Engineer: The target is an HTH hxlR-type domain-containing protein: MPNLTLVAPAEDEVRLVVRPGKWTLTVVMLLRGETQRFNELRRQAKGISQKTLTTTLRELERDGFVSRTMYATIPPRVDYELTPLGREFLALADSWRGFAAQNRRQIESARRHYDQSGGETAVRLVHP

The starting nanobody, numbered sequentially, is: EVQLVESGGGLVQPGGSLTLSCAASGFTVSDYIMAWYRQAPGKKRELVAGVDLADYTYYMDSVKGRFTISRDNAKNSVYLQMNSLRAEDTAVYYCAAVNELDLDKEYWGQGTLVTVSS

The two are predicted to dock like this:
Amino acid sequence: MPNLTLVAPAEDEVRLVVRPGKWTLTVVMLLRGETQRFNELRRQAKGISQKTLTTTLRELERDGFVSRTMYATIPPRVDYELTPLGREFLALADSWRGFAAQNRRQIESARRHYDQSGGETAVRLVHP
Amino acid sequence: EVQLVESGGGLVQPGGSLTLSCAASGFTVSDYIMAWYRQAPGKKRELVAGVDLADYTYYMDSVKGRFTISRDNAKNSVYLQMNSLRAEDTAVYYCAAVNELDLDKEYWGQGTLVTVSS
Repeated sequence: MPNLTLVAPAEDEVRLVVRPGKWTLTVVMLLRGETQRFNELRRQAKGISQKTLTTTLRELERDGFVSRTMYATIPPRVDYELTPLGREFLALADSWRGFAAQNRRQIESARRHYDQSGGETAVRLVHP
Repeated sequence: EVQLVESGGGLVQPGGSLTLSCAASGFTVSDYIMAWYRQAPGKKRELVAGVDLADYTYYMDSVKGRFTISRDNAKNSVYLQMNSLRAEDTAVYYCAAVNELDLDKEYWGQGTLVTVSS
């Protein structure tokens, strides 16, 4: 694989790096199937506030991962769905979840070890 | 008990302005899609403007740039600011509320008449 370019400044990677919220991935995963309405997402994402869901959807829409459609029917309807780019992001979310599930026992074990030591596991000093 | 009460209608000259108000009781407006519809004599009722649960606003093409919908959660009310009014805006205006989780439940006010005439 050629090393053609020094990695561009943080601007190219900032959106993916600075979007760490669990609700972001949760909402993307809930949109895997068919379109969803706001309150369907809110009900399924248990514990999310209306404000947090609103912010999450706006960020996803701003990033081009989610589209929102208002139907001027009687009564009105608003649907959310993944864009094609959003479905590529869903694949990343699936990989993230898969990593966590595959390594759950190792992660839980490491957490128990750390917690049992009060966050002060043995520090290994390495001399030059 | 759920109630929507519209007010602010009246007679106005072309080019004038009106503000319609919709006061809600029995529910919280932020939990609903809130919308203004209008119906002229002999015409079908049509969506004029709406605000959804994510606070996005929507407008029919003929009123875009002239009308503004807003929601005031503290007063549990929804407003329609109507500017640059035209004769074709003459209609009865209705406030509507839709709760997506109460499937097919919708609430309507009794309407307020707006007449745009010389």

Analyst: All structures and binding changes here are computational predictions, unconfirmed by measurement.

Engineer: What happens to binding when the binder carries V98->Y and E100->F?

Analyst: It probably deteriorates. In the binder's CDR3, V98 rests against target P75 and P76, while E100 hydrogen-bonds to the target backbone at F38 and N39. The mutant cannot be placed reliably, so crowding by the rings is only a guess.

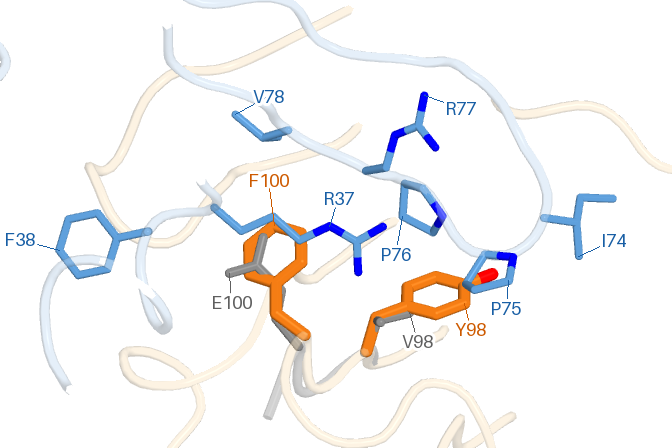
V98->Y and E100->F overlaid on the earlier pose near target R37, F38, P75 and P76, with old side chains gray, new ones orange and target residues blue. In every panel, a dashed line is a polar contact in that particular model; the text goes by what most predictions agree on, which may be fewer bonds.

Engineer: If S30->V, L101->E and E106->Q were the only differences, would binding remain the same?

Analyst: Yes, roughly, by prediction. Positions 30 and 106 keep their contacts, and E101 adds a salt bridge to target R43 without evident net benefit. The start remains the working design.

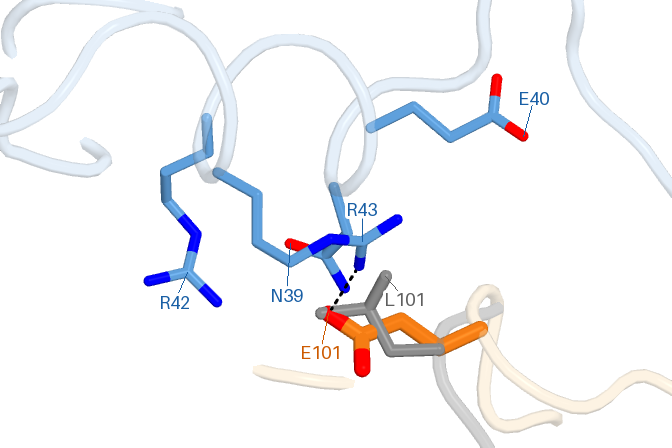
L101->E beside target N39, E40 and R43.

Engineer: Tell me plainly whether D31->G with L103->P helps or harms.

Analyst: It is predicted to help, and both carry forward. In CDR1, position 31 trades a salt bridge with target R42 for a backbone hydrogen bond to target N39. P103 only grazes the target but may stiffen CDR3. Either replacement could be responsible.

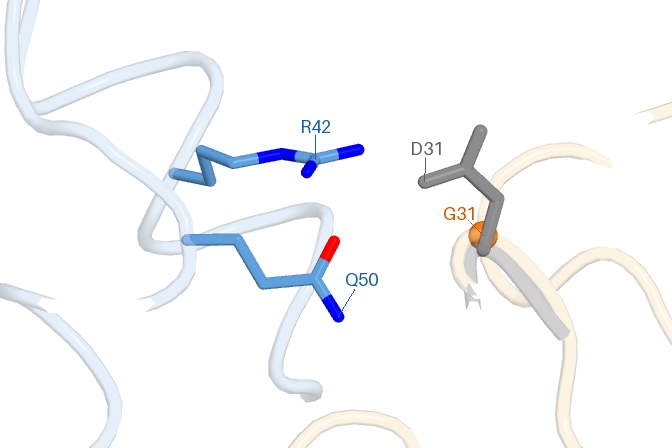
D31->G near target R42 and Q50.

Engineer: After Y56->F and P103->L, how well does it bind?

Analyst: Probably less well. In CDR2, F56 still lies against target R58 and R68 but lacks the hydroxyl that bonds to target E61. Position 103 also loses its faint contacts.

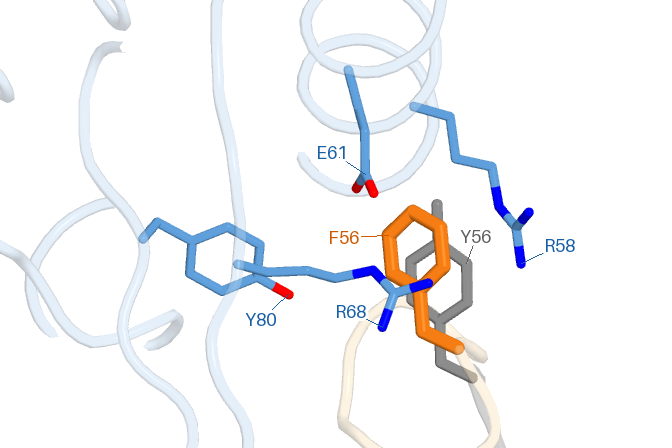
Y56->F among target R58, E61 and R68.

Engineer: Is Y56->F alone an upgrade?

Analyst: No, a predicted downgrade. The ring's packing survives while the hydrogen bond to target E61 disappears, suggesting that the hydroxyl itself matters.

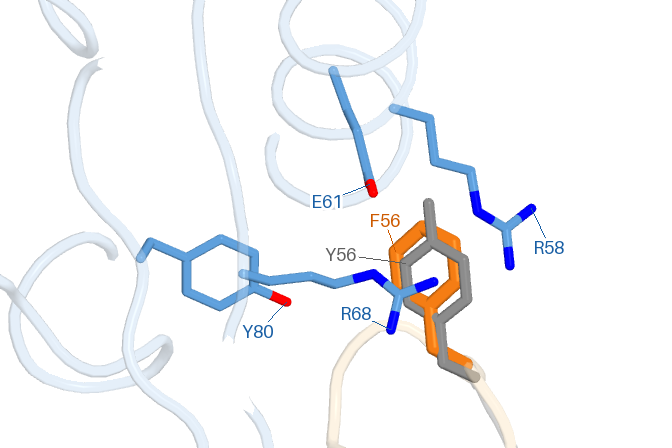
Y56->F with target R58, E61, R68 and Y80.

Engineer: Does G31->R with Y56->F make it a weaker binder?

Analyst: Yes, weaker in the prediction. The bond to target E61 is again missing, and R31 gives up the backbone bond to target N39 while bringing positive charge near target R42.

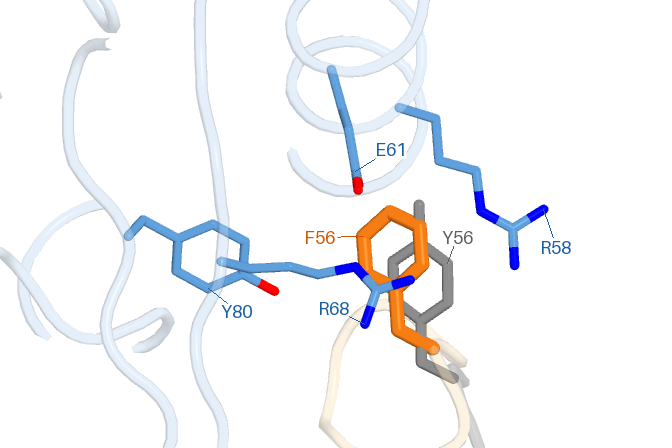
Y56->F beside target R58, E61 and R68.

Engineer: What happens with A54->W and P103->Y?

Analyst: Binding probably deteriorates sharply. The binder's small A54 in CDR2 nestles against target F38 and T54, where tryptophan may not fit. With two replacements and no dependable pose, that remains an inference.

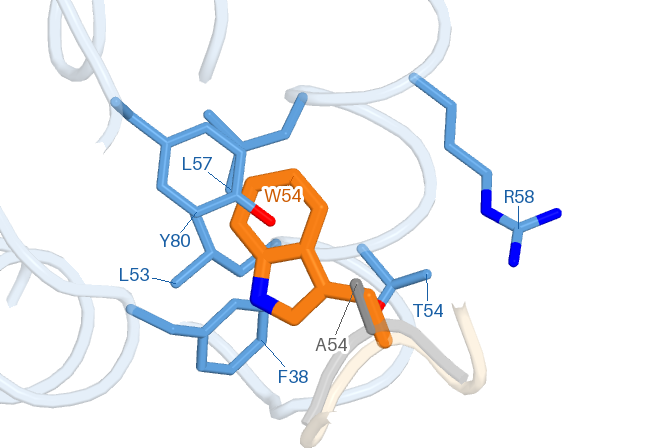
A54->W overlaid on the earlier pose near target F38, T54 and R58.

Engineer: With only Y58->R, V98->A and L101->H changed, would binding stay the same?

Analyst: No, it is expected to fall greatly. In the working design, CDR2's Y58 hydrogen-bonds to target R68 and covers target M70 and V78, while V98 and L101 supply CDR3 packing. Arginine could repel target R68, but the mutant's placement is uncertain.

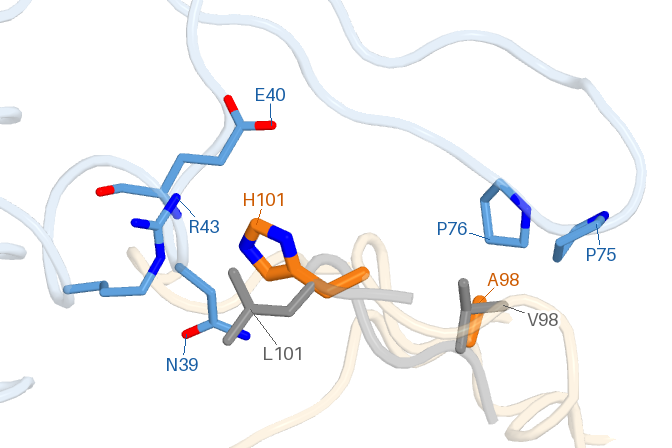
V98->A and L101->H near target N39, E40, P75 and P76.

Engineer: Does D104->P help or harm?

Analyst: It helps greatly in the prediction and joins the working design. D104 has no lasting contact, whereas proline meets target R37, and binder N99 and E100 gain backbone bonds to target N39, though some contacts with target F38 go. Proline restricts the backbone, so it may hold CDR3 in a suitable shape.

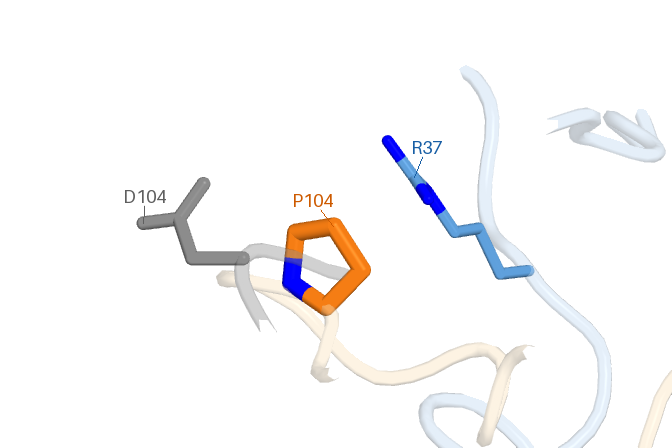
D104->P beside target R37, with the old binder overlaid on the new pose.

Engineer: After G31->S and Y58->Q, how well does it bind?

Analyst: Probably far less well. Q58 keeps target M70 but loses target R68 and V78, and S31 loses the backbone bond to target N39. Binder D52 picks up target R68 and V78, apparently without compensating.

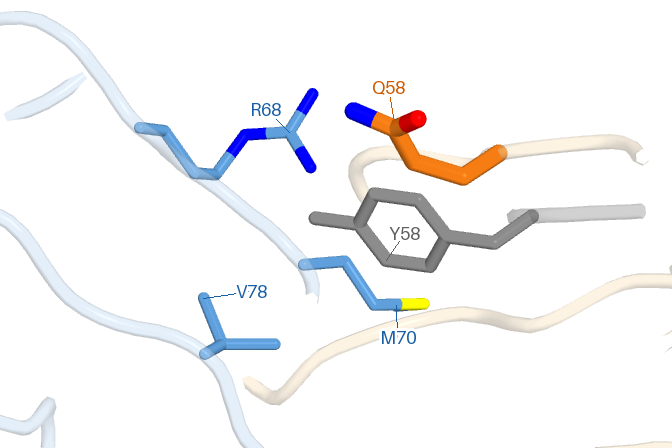
Y58->Q near target R68, M70 and V78.

Engineer: Is the combination N99->D, E100->D and D102->P an upgrade?

Analyst: Yes, a predicted upgrade, and all three carry forward. P102 settles against target R37 and E40, and binder L101 gains packing with target E40 and R43. D99 keeps its backbone bond, while the shorter D100 loses several hydrogen bonds and a salt bridge to target R37. Better loop packing may outweigh those losses, but no single replacement can be credited.

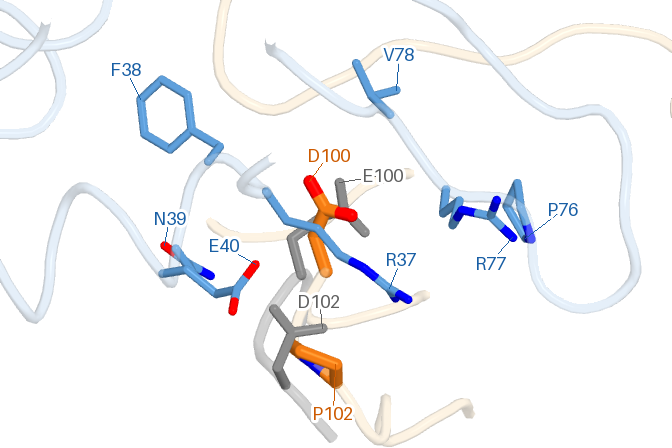
E100->D and D102->P near target R37, N39 and E40.

Engineer: Does P104->N weaken binding?

Analyst: Yes, it is modelled as weaker. Proline, now against target P75, gives way to a hydrogen bond with target R37, and binder D99 loses its backbone bond to target N39. The added flexibility may cost more than the new bond returns.

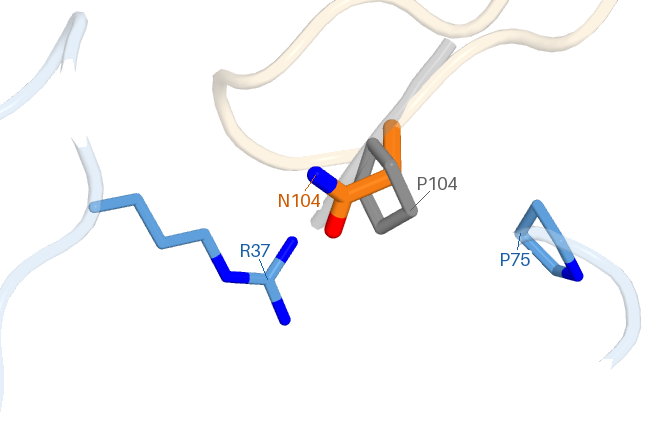
P104->N with target R37 and P75.

Engineer: What happens with I33->L, Y58->F and L101->I?

Analyst: Binding probably deteriorates greatly. L33 preserves its contacts, but F58 retains only target M70, and I101 loses a backbone bond to target R37. Even conservative replacements can remove specific interactions, though their shares here are unresolved.

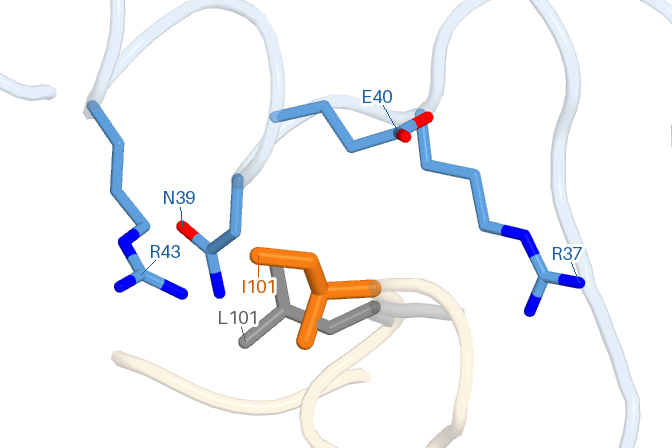
L101->I among target R37, N39, E40 and R43.

Engineer: If D99->G were the only difference, would binding hold level?

Analyst: No, it is predicted to decrease. The backbone bond to target N39 goes, and binder L101 and P102 lose contacts, although D100 gains hydrogen bonds. Glycine may let the loop rearrange.

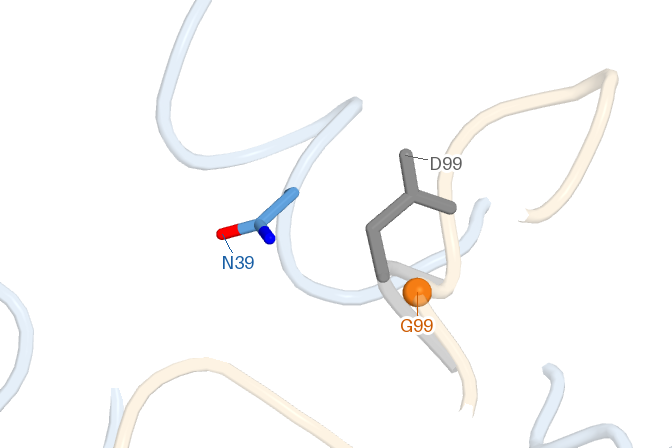
D99->G beside target N39.

Engineer: Plainly, do A54->L, V98->Y and E106->A help or harm?

Analyst: They harm predicted binding badly. L54 touches more of the target, but A106 leaves target P75, binder I33 and Y37 lose target P76, and binder L53 loses its bond to target Q50. The added bulk may displace neighboring contacts.

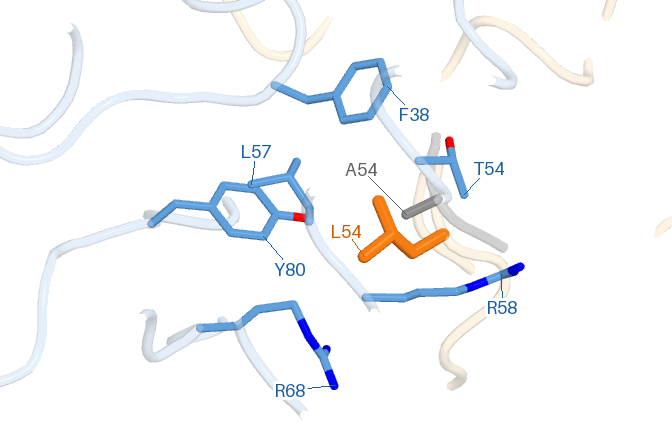
A54->L among target F38, T54, L57, R58 and Y80.

Engineer: After I33->W, L53->Q and D100->W, how well does it bind?

Analyst: Probably much less well. Both tryptophans spread over the region around target P76 and R77, and Q53 keeps its contacts. However, binder Y58 loses packing with target R68, and D99 and L101 lose backbone bonds, so the large rings may distort the fit.

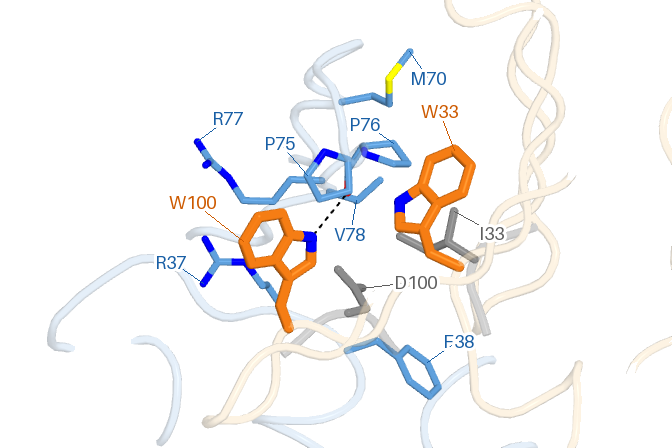
I33->W and D100->W near target R37, M70, P76 and R77.

Engineer: Do D55->R, Y56->F and L101->D make it weaker?

Analyst: Yes, much weaker by prediction. R55 puts positive charge beside target R58, and F56 cannot hydrogen-bond to target E61. D101 forms a salt bridge with target R43 but gives up packing and its backbone bond to target R37. Any of these may contribute.

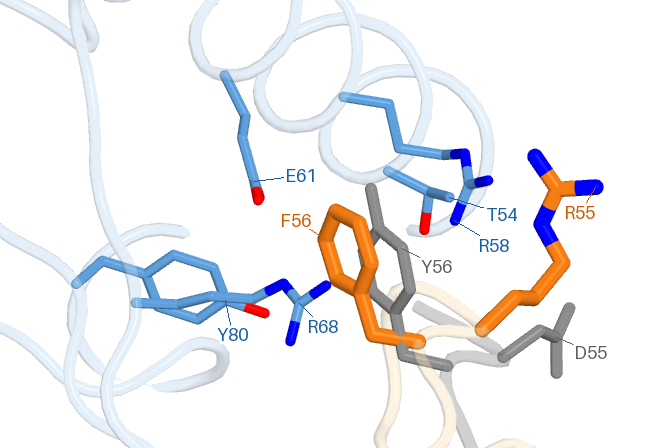
D55->R and Y56->F near target R58, E61 and R68.

Engineer: Which design is best overall?

Analyst: The one carrying D31->G, N99->D, E100->D, D102->P, L103->P and D104->P, predicted to bind far better than the start: EVQLVESGGGLVQPGGSLTLSCAASGFTVSGYIMAWYRQAPGKKRELVAGVDLADYTYYMDSVKGRFTISRDNAKNSVYLQMNSLRAEDTAVYYCAAVDDLPPPKEYWGQGTLVTVSS

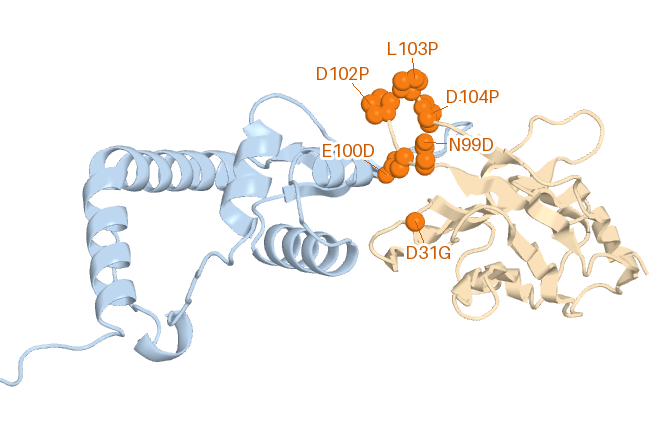
The final complex, with the target pale blue, the binder pale orange and side chains differing from the start as orange spheres.

Engineer: What does this target want from a binder?

Analyst: The predictions favor tyrosine at binder position 56, with its hydroxyl reaching target E61, and, on less direct evidence, tyrosine at 58 against target R68, M70 and V78. They favor a proline-rich CDR3, most clearly at 104, with D99 bonding through its backbone to target N39 and L101 lying against target N39, E40 and R43. Binder framework residues Y37, R45, L47 and W108 cover the target loop around I74, though no mutant tests them.

They disfavor glycine at 99 and removing the hydroxyl at 56. Combined mutants also argue for keeping 54 small and 33 and 98 moderately sized and aliphatic, and for avoiding large rings at 100 or arginine beside the target's own arginines.